# Reading the interface between a minibinder and a DUF1492 protein

The starting design was an 89-residue minibinder that laid two helices against a largely helical surface of its target, a DUF1492 domain-containing protein from Eubacteriales. All structures and outcomes described here were computed, and none was measured in an experiment.

Target sequence: MTKSDLEQLTLLNSEISRDLERLQELYALLTGCTSSISGLPHIGLLRGSDRTDKFVSMIDVLEQQIKERVLDSAALYIQIWSYINTIHDPLVRQIIALRYIDGLPWQQVANNIGGGISADHARILLNRYLAANAG

Starting binder sequence: MSREEREELRRRRRELLDALLDALREAGKELQKRFRGIIRDLRRSNGSPEEAIKELKDVADDFQESIRDAAKRALEALEEIDREEEERR

Backbone model:
Amino acid sequence: MTKSDLEQLTLLNSEISRDLERLQELYALLTGCTSSISGLPHIGLLRGSDRTDKFVSMIDVLEQQIKERVLDSAALYIQIWSYINTIHDPLVRQIIALRYIDGLPWQQVANNIGGGISADHARILLNRYLAANAG
Amino acid sequence: MSREEREELRRRRRELLDALLDALREAGKELQKRFRGIIRDLRRSNGSPEEAIKELKDVADDFQESIRDAAKRALEALEEIDREEEERR
Repeated sequence: MTKSDLEQLTLLNSEISRDLERLQELYALLTGCTSSISGLPHIGLLRGSDRTDKFVSMIDVLEQQIKERVLDSAALYIQIWSYINTIHDPLVRQIIALRYIDGLPWQQVANNIGGGISADHARILLNRYLAANAG
Repeated sequence: MSREEREELRRRRRELLDALLDALREAGKELQKRFRGIIRDLRRSNGSPEEAIKELKDVADDFQESIRDAAKRALEALEEIDREEEERR
């Protein structure tokens, strides 16, 4: 398991957040209650059944995309947890779980570990472990 | 169409948007809450990976159903508003 594999989960969660924001924008356009601030062409200019057809199609695509990203995120969470269970070093296991499973900033990872470890030290320790065990 | 009628229809559109945004907000909160709970249970060794995958699929399905149901109700209400505007012309 590489650092890139671990960071894939953060990327998926960011994409889910962006998709939810787009869904809020589509709702505002559908109801006619906001200015046209999205990059979605022609929805604000459509009326009646044409607007409804376009909106329904875009909502269906977006909600299916959100569902697929949530399921991909779930699979990756399980894969990361399975990887953690193969690691003999309890400190490395704790760092990966706090950073990538719980999603904590590095300072909070260090705070939860205790023992005077700094955020930089926790990050460097993990990077060294992953580099030594890439294979 | 009178000024009062236009204000009524605008108010109804705003109420639909507010209801949609509330439904999305609540679905998002529930998604996050259940997702974090499933991960917490895995860390404590109280659940199996297979059960966690099943629960996460249920969470994703419930989220999708919630936003789909809210959108369907809003579209039906918007069609009613559009029909009333057309009849009043």

Along the binder's first helix, Leu17, Leu20, Leu21 and Leu24 covered the target around Gln24 and Tyr27. Farther on, binder Phe35, Ile39, Leu42 and Arg43 met the patch around target Tyr77 and Trp81. The second helix ran back past target Ile78, Leu71 and Glu63, ending near a salt bridge between binder Asp82 and target Arg51. Each mutant was made from the working design, meaning the best one so far, and compared with it.

## Hydrophobic contacts on the two helices

The L17M mutant's predicted engagement with the target faded. Binder Leu17 had nestled among target Tyr27, Ala28, Thr31 and Cys33. Methionine is longer and more flexible and may have fitted less neatly, but the mutant could not be placed reliably enough to tell.

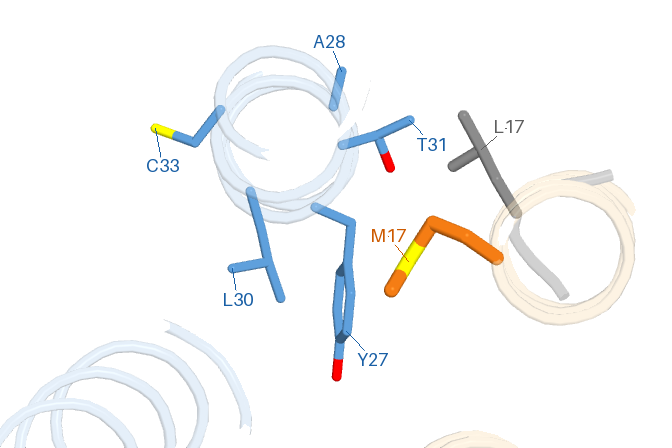
L17M is shown near target Tyr27, Ala28, Thr31 and Cys33, with the old side chain gray, the new one orange and target residues blue. In every panel, a dashed line is a polar contact in that particular model; the text follows the consensus of the predictions, so the two can differ.

When I53R was made in the second helix, predicted binding was better, and this mutant became the working design. Binder Ile53 had rested on target Ile78, which the arginine only grazed, and binder Leu75 lost its contact with target Leu30. These reduced contacts did not explain the gain.

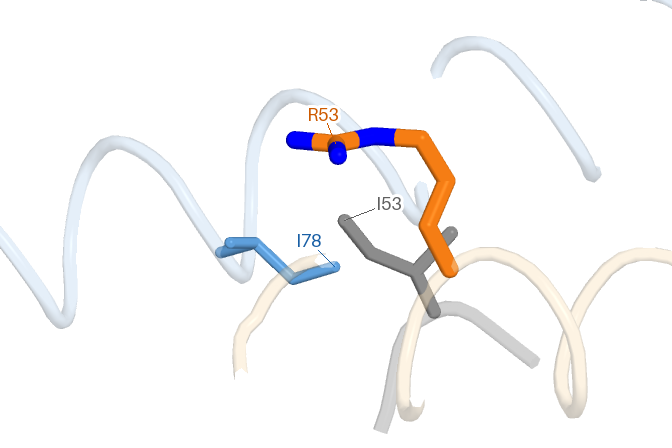
I53R is shown beside target Ile78.

## The second helix, around target Glu63 and Leu71

With I67E in place, modelled binding was weaker than for the working design. Binder Ile67 had leaned on target Glu63. The glutamate kept that contact and added a hydrogen bond to target Tyr27, while binder Arg43 reached target Ile101. It also set a negative charge beside that of Glu63, and the repulsion probably outweighed the additions.

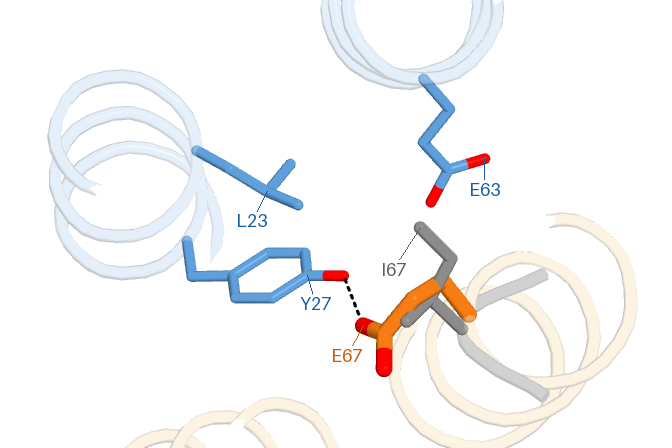
I67E is shown with target Leu23, Tyr27 and Glu63.

Adding R68Y and D82Y together was expected to weaken binding. Binder Arg68 and Asp82 had formed salt bridges with target Glu63 and Arg51, respectively. The new Tyr68 merely brushed target Asp60 and Glu63, and Tyr82 hydrogen-bonded to the backbone of target Leu46. Losing the charge pairs was a plausible cost, though neither substitution was tested alone.

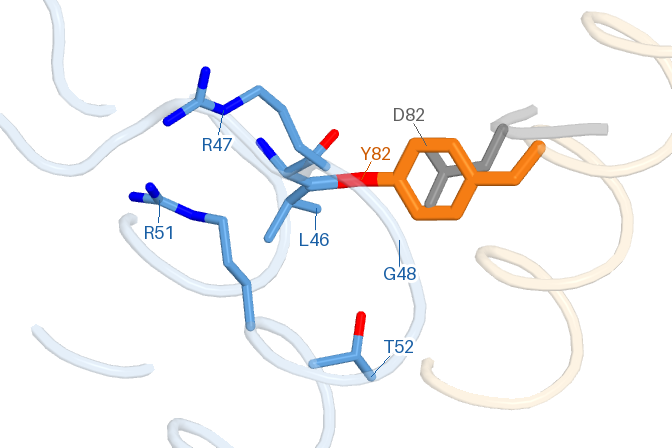
D82Y is shown near target Leu46, Arg47, Arg51 and Thr52.

For the A60K mutant, the computed strength of binding shrank sharply. Binder Ala60 had sat against target Leu71, and the lysine version yielded no dependable arrangement of the complex. A site that suited a methyl group may have lacked room for a long, charged side chain.

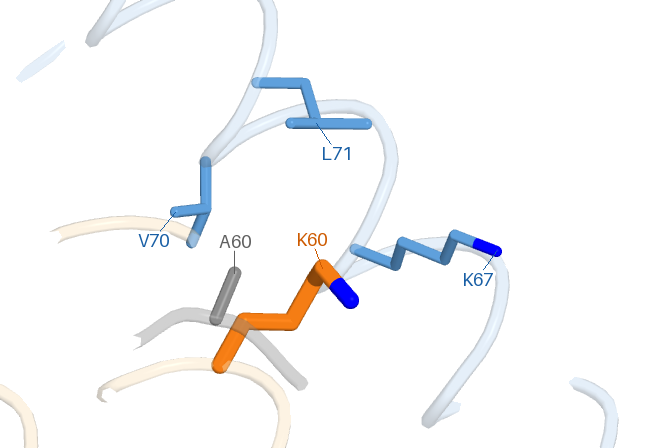
A60K is shown with target Lys67, Val70 and Leu71.

## The surface around target Trp81 and Ile78

Per the model, binding after R43I moved neither up nor down, so the substitution was not kept. Binder Arg43, late in the first helix, had lain against target Trp81 and paired with target Asp102. Isoleucine gave up the salt bridge but touched both Trp81 and Ile101 of the target. Binder Phe35, Pro49 and Leu75 also gained packing, which may have helped to balance the loss.

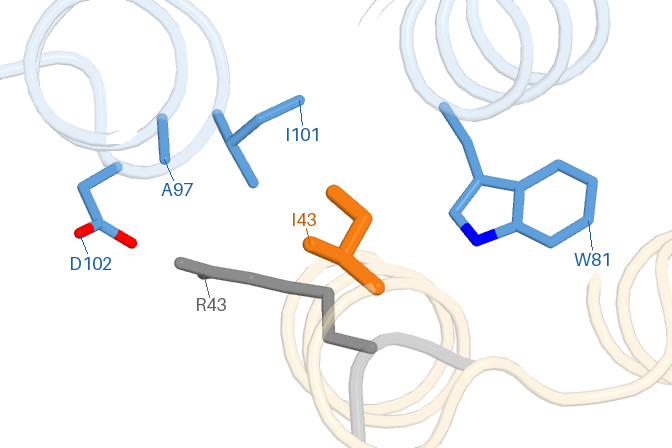
R43I is shown among target Trp81, Ala97, Ile101 and Asp102.

The L56P mutant's predicted hold on the target fell away steeply. Binder Leu56 had pressed against target Ala74 and Ile78, whereas the mutant had no trustworthy placement. Proline lacks the backbone amide hydrogen that a helix uses, so it probably disturbed the second helix as well as removing a hydrophobic contact.

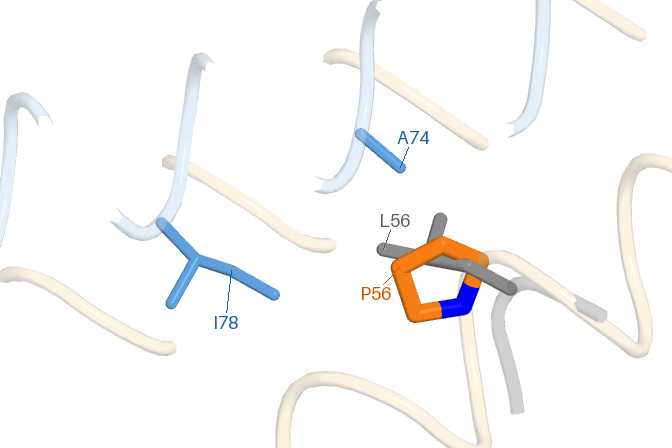
L56P is shown beside target Ala74 and Ile78.

When R43S was made, predicted binding was comparable, and the working design stayed as it was. Serine still touched target Trp81 but made no salt bridge to target Asp102, and binder Arg13 came away from target Thr31. That so small a residue could stand in for arginine suggested that this bridge contributed little.

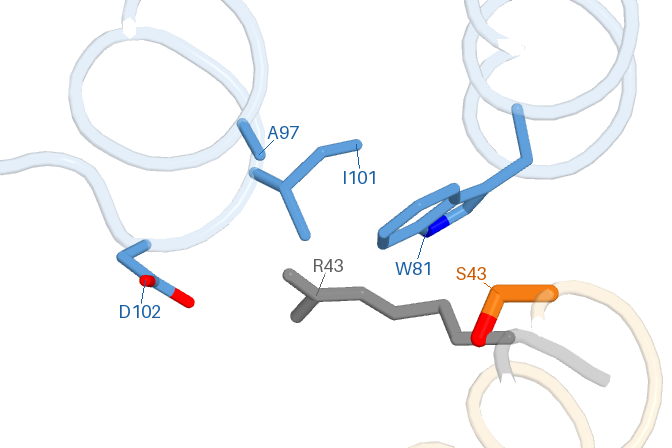
R43S is shown with target Trp81, Ala97, Ile101 and Asp102.

## The middle of the second helix

With I67V in place, computed binding was about the same as for the working design, which kept its isoleucine. Valine, also branched and nonpolar but a carbon smaller, preserved the contact with target Glu63. The extra carbon seemed dispensable.

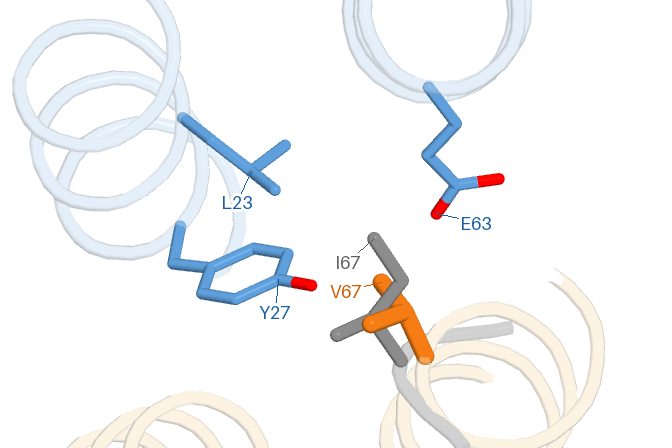
I67V is shown near target Leu23, Tyr27 and Glu63.

Adding K72R was predicted to make binding tighter, and it was carried forward. Neither lysine nor arginine at binder position 72 made a lasting contact with the target, so the interface offered no explanation. An indirect effect, such as arginine's somewhat greater preference for helices, was one possibility.

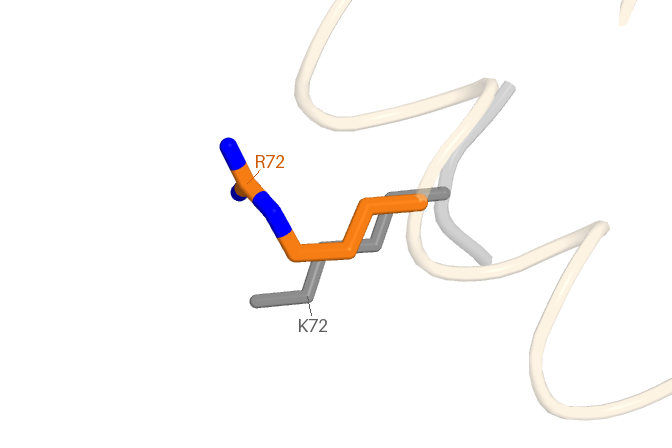
K72R is shown with no target residue close enough to draw.

## The face toward target Tyr27 and Tyr77

For the mutant combining L20F and L75E, the predicted strength of binding dropped greatly. Binder Leu20 had packed against target Tyr27, and binder Leu75 against target Thr52 and Val56. No reliable complex emerged afterward. The bulky ring may have crowded its site, or the new charge may have spoiled a nonpolar contact, but the two effects could not be separated.

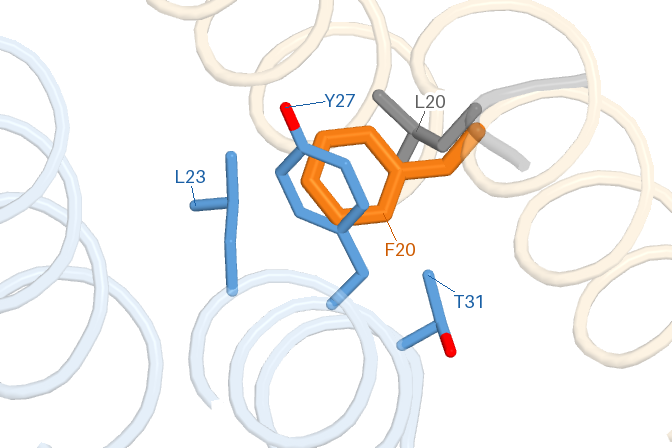
L20F is shown near target Leu23, Tyr27 and Thr31, with the mutant laid onto the earlier design's pose.

Per the model, binding after L21V moved downward. Binder Leu21 had rested against target Gln24, which the shorter valine scarcely reached. Lost reach was a likely cause, perhaps compounded by valine's poorer fit to a helical backbone.

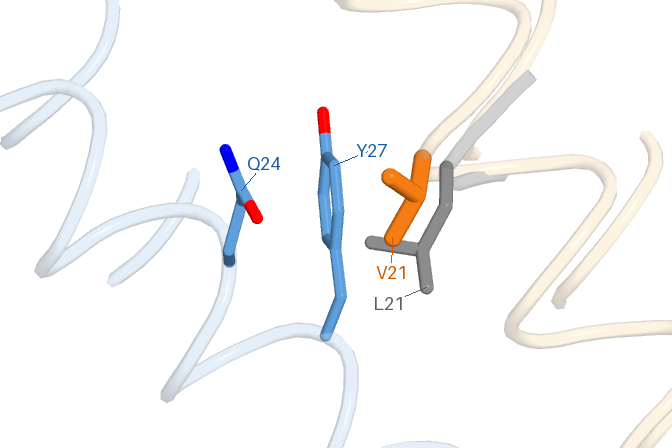
L21V is shown beside target Gln24 and Tyr27.

In the mutant carrying G28Q and I39M, predicted engagement intensified, and both substitutions joined the working design. Binder Gly28 had made no stable contact, whereas glutamine reached target Leu20. At binder position 39, methionine kept isoleucine's contact with target Tyr77 and extended to Ile78. Target Arg51 meanwhile lost both its salt bridge to binder Asp82 and its closeness to the like-charged binder Arg13. Broader packing along the first helix probably helped, though neither substitution could be credited alone.

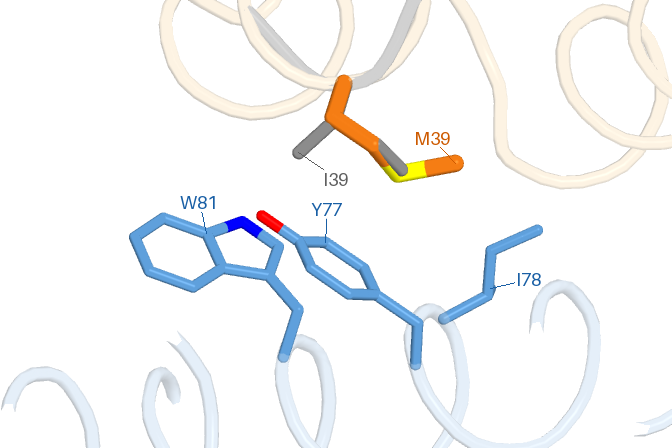
I39M is shown with target Tyr77, Ile78 and Trp81.

When L17M was made on this newer working design, predicted binding was far poorer. Methionine met the same target residues as leucine had: Tyr27, Ala28, Thr31 and Cys33. Elsewhere, binder Ile67 and Arg68 gained packing, but binder Arg13 lost a hydrogen bond to the backbone of target Thr31, and binder Leu24 left target Leu23. Accommodating methionine may have unsettled its neighbours.

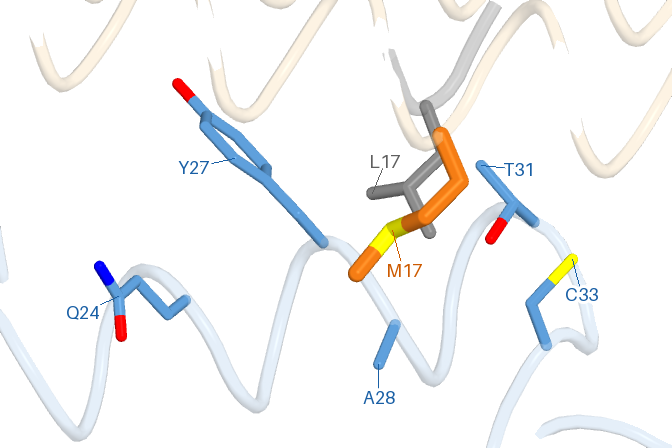
L17M is shown among target Gln24, Tyr27, Ala28, Thr31 and Cys33.

## Contacts beside target Glu63 and Trp81

With I67N in place, modelled binding roughly matched that of the working design, and the substitution was not adopted. Asparagine only skimmed target Tyr27 and Glu63, where isoleucine had packed against the latter, and binder Leu31 and Phe63 lost contacts with target Val70 and Ile66. Tolerance of this neutral polar residue supported the idea that glutamate's problem here had been its charge.

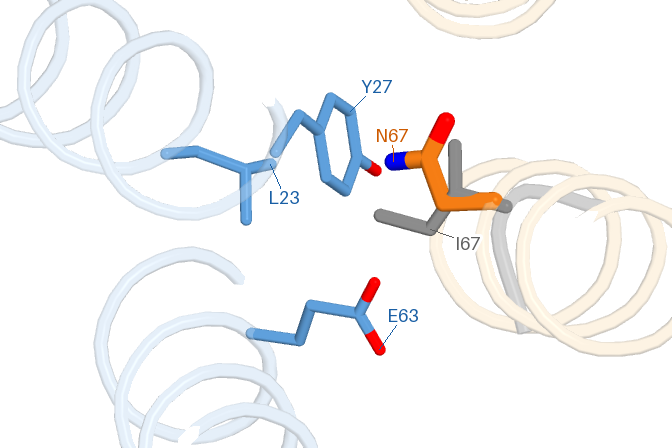
I67N is shown with target Leu23, Tyr27 and Glu63.

Adding R43Y was expected to make binding no different, and arginine stayed. Tyrosine kept the contact with target Trp81 and traded the bridge to target Asp102 for packing against target Ile84 and Ala97. Binder Leu42 and Pro49 also formed new interactions with that tryptophan. A busier interface thus did not guarantee a better prediction.

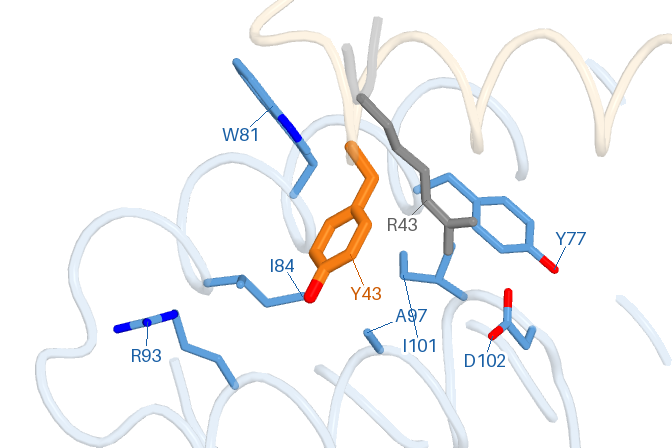
R43Y is shown near target Trp81, Ile84, Ala97 and Asp102.

## The sites around target Thr31, Leu71 and Lys67

For the mutant pairing L17M with K57E, the computed strength of binding shrank markedly. Binder Met17 kept leucine's partners, and binder Glu57 settled on target Leu71, which lysine had hardly touched. Binder Leu75 moved from target Val56 to Thr52 and binder Asp82 regained its salt bridge, but binder Arg13 again lost its hydrogen bond to target Thr31. L17M alone had caused a large predicted loss in this same design, so it could account for the result, leaving the effect of K57E uncertain.

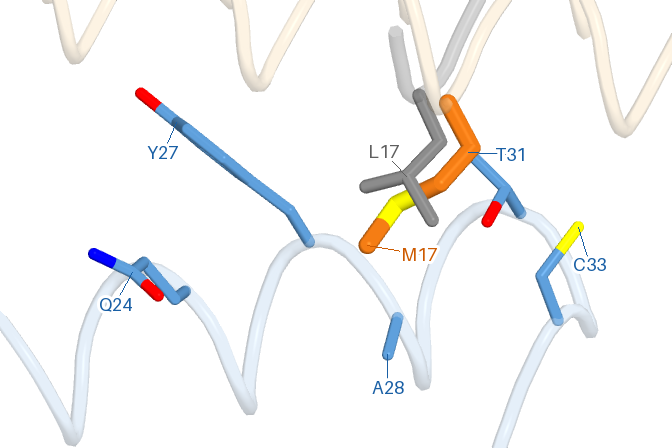
L17M, from the double mutant, is shown with target Gln24, Tyr27, Ala28, Thr31 and Cys33.

Per the model, binding after Q64M moved upward, and the substitution was kept. Binder Gln64 had hydrogen-bonded to the target's own Gln64 and Lys67. Methionine instead lay against target Glu63, Ile66 and Lys67, where isoleucine and the carbon stems of the charged residues plausibly offered a nonpolar surface. The binder also shifted. Its Leu17 left target Tyr27 and Thr31 and gained a backbone hydrogen bond to target Gln24, while its Leu20 and Leu21 reached target Gln24 and Glu21, respectively. The gain may have reflected this repositioning as well as the local packing.

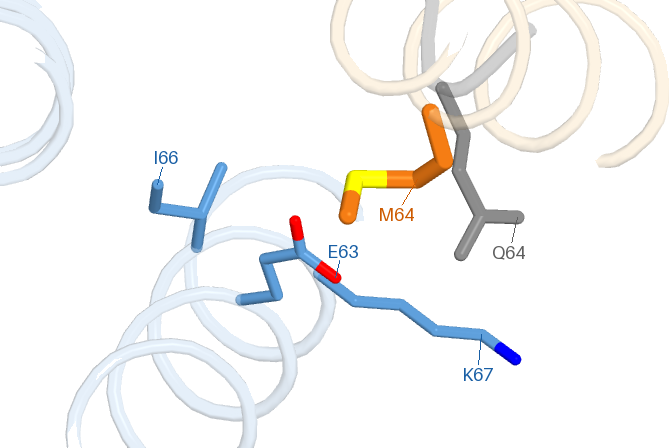
Q64M is shown with target Glu63, Ile66 and Lys67, with the old binder laid onto the new pose.

## The whole interface

The best design carried G28Q, I39M, I53R, Q64M and K72R. It was predicted to bind far better than the starting design, with a confidently modelled interface.

Final binder sequence: MSREEREELRRRRRELLDALLDALREAQKELQKRFRGIMRDLRRSNGSPEEARKELKDVADDFMESIRDAARRALEALEEIDREEEERR

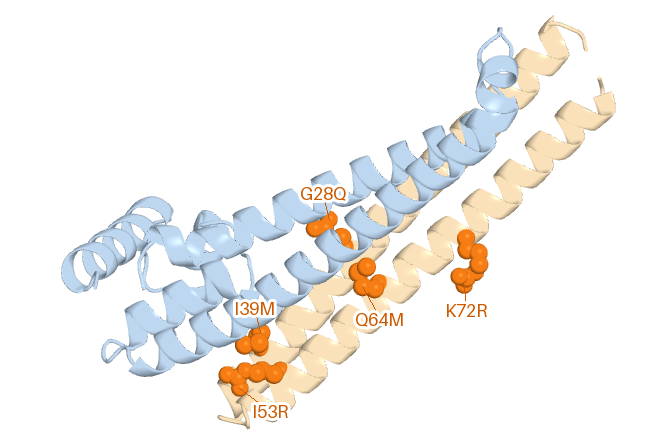
The final complex is shown with the target pale blue, the binder pale orange and the side chains that differ from the start as orange spheres.

The predictions favored a binder with well-fitted, mostly nonpolar side chains along both helices. On the first, that meant leucine at positions 17 and 21, with Gln28 and Met39 as a pair reaching target Leu20 and the patch of target Tyr77, Ile78 and Trp81. On the second, it meant Leu56 against target Ala74 and Ile78, a small residue at 60, and methionine at 64 beside target Ile66. Arginine was favored at binder positions 53 and 72, for reasons the contacts did not reveal.

Binder position 43 accepted varied side chains, and position 67 accepted the neutral ones tried. The predictions disfavored methionine at 17, valine at 21, proline at 56, lysine at 60 and a negative charge at 67 beside target Glu63. On the evidence of double mutants only, they also favored keeping binder Leu20 and Leu75, and the charged Arg68 and Asp82.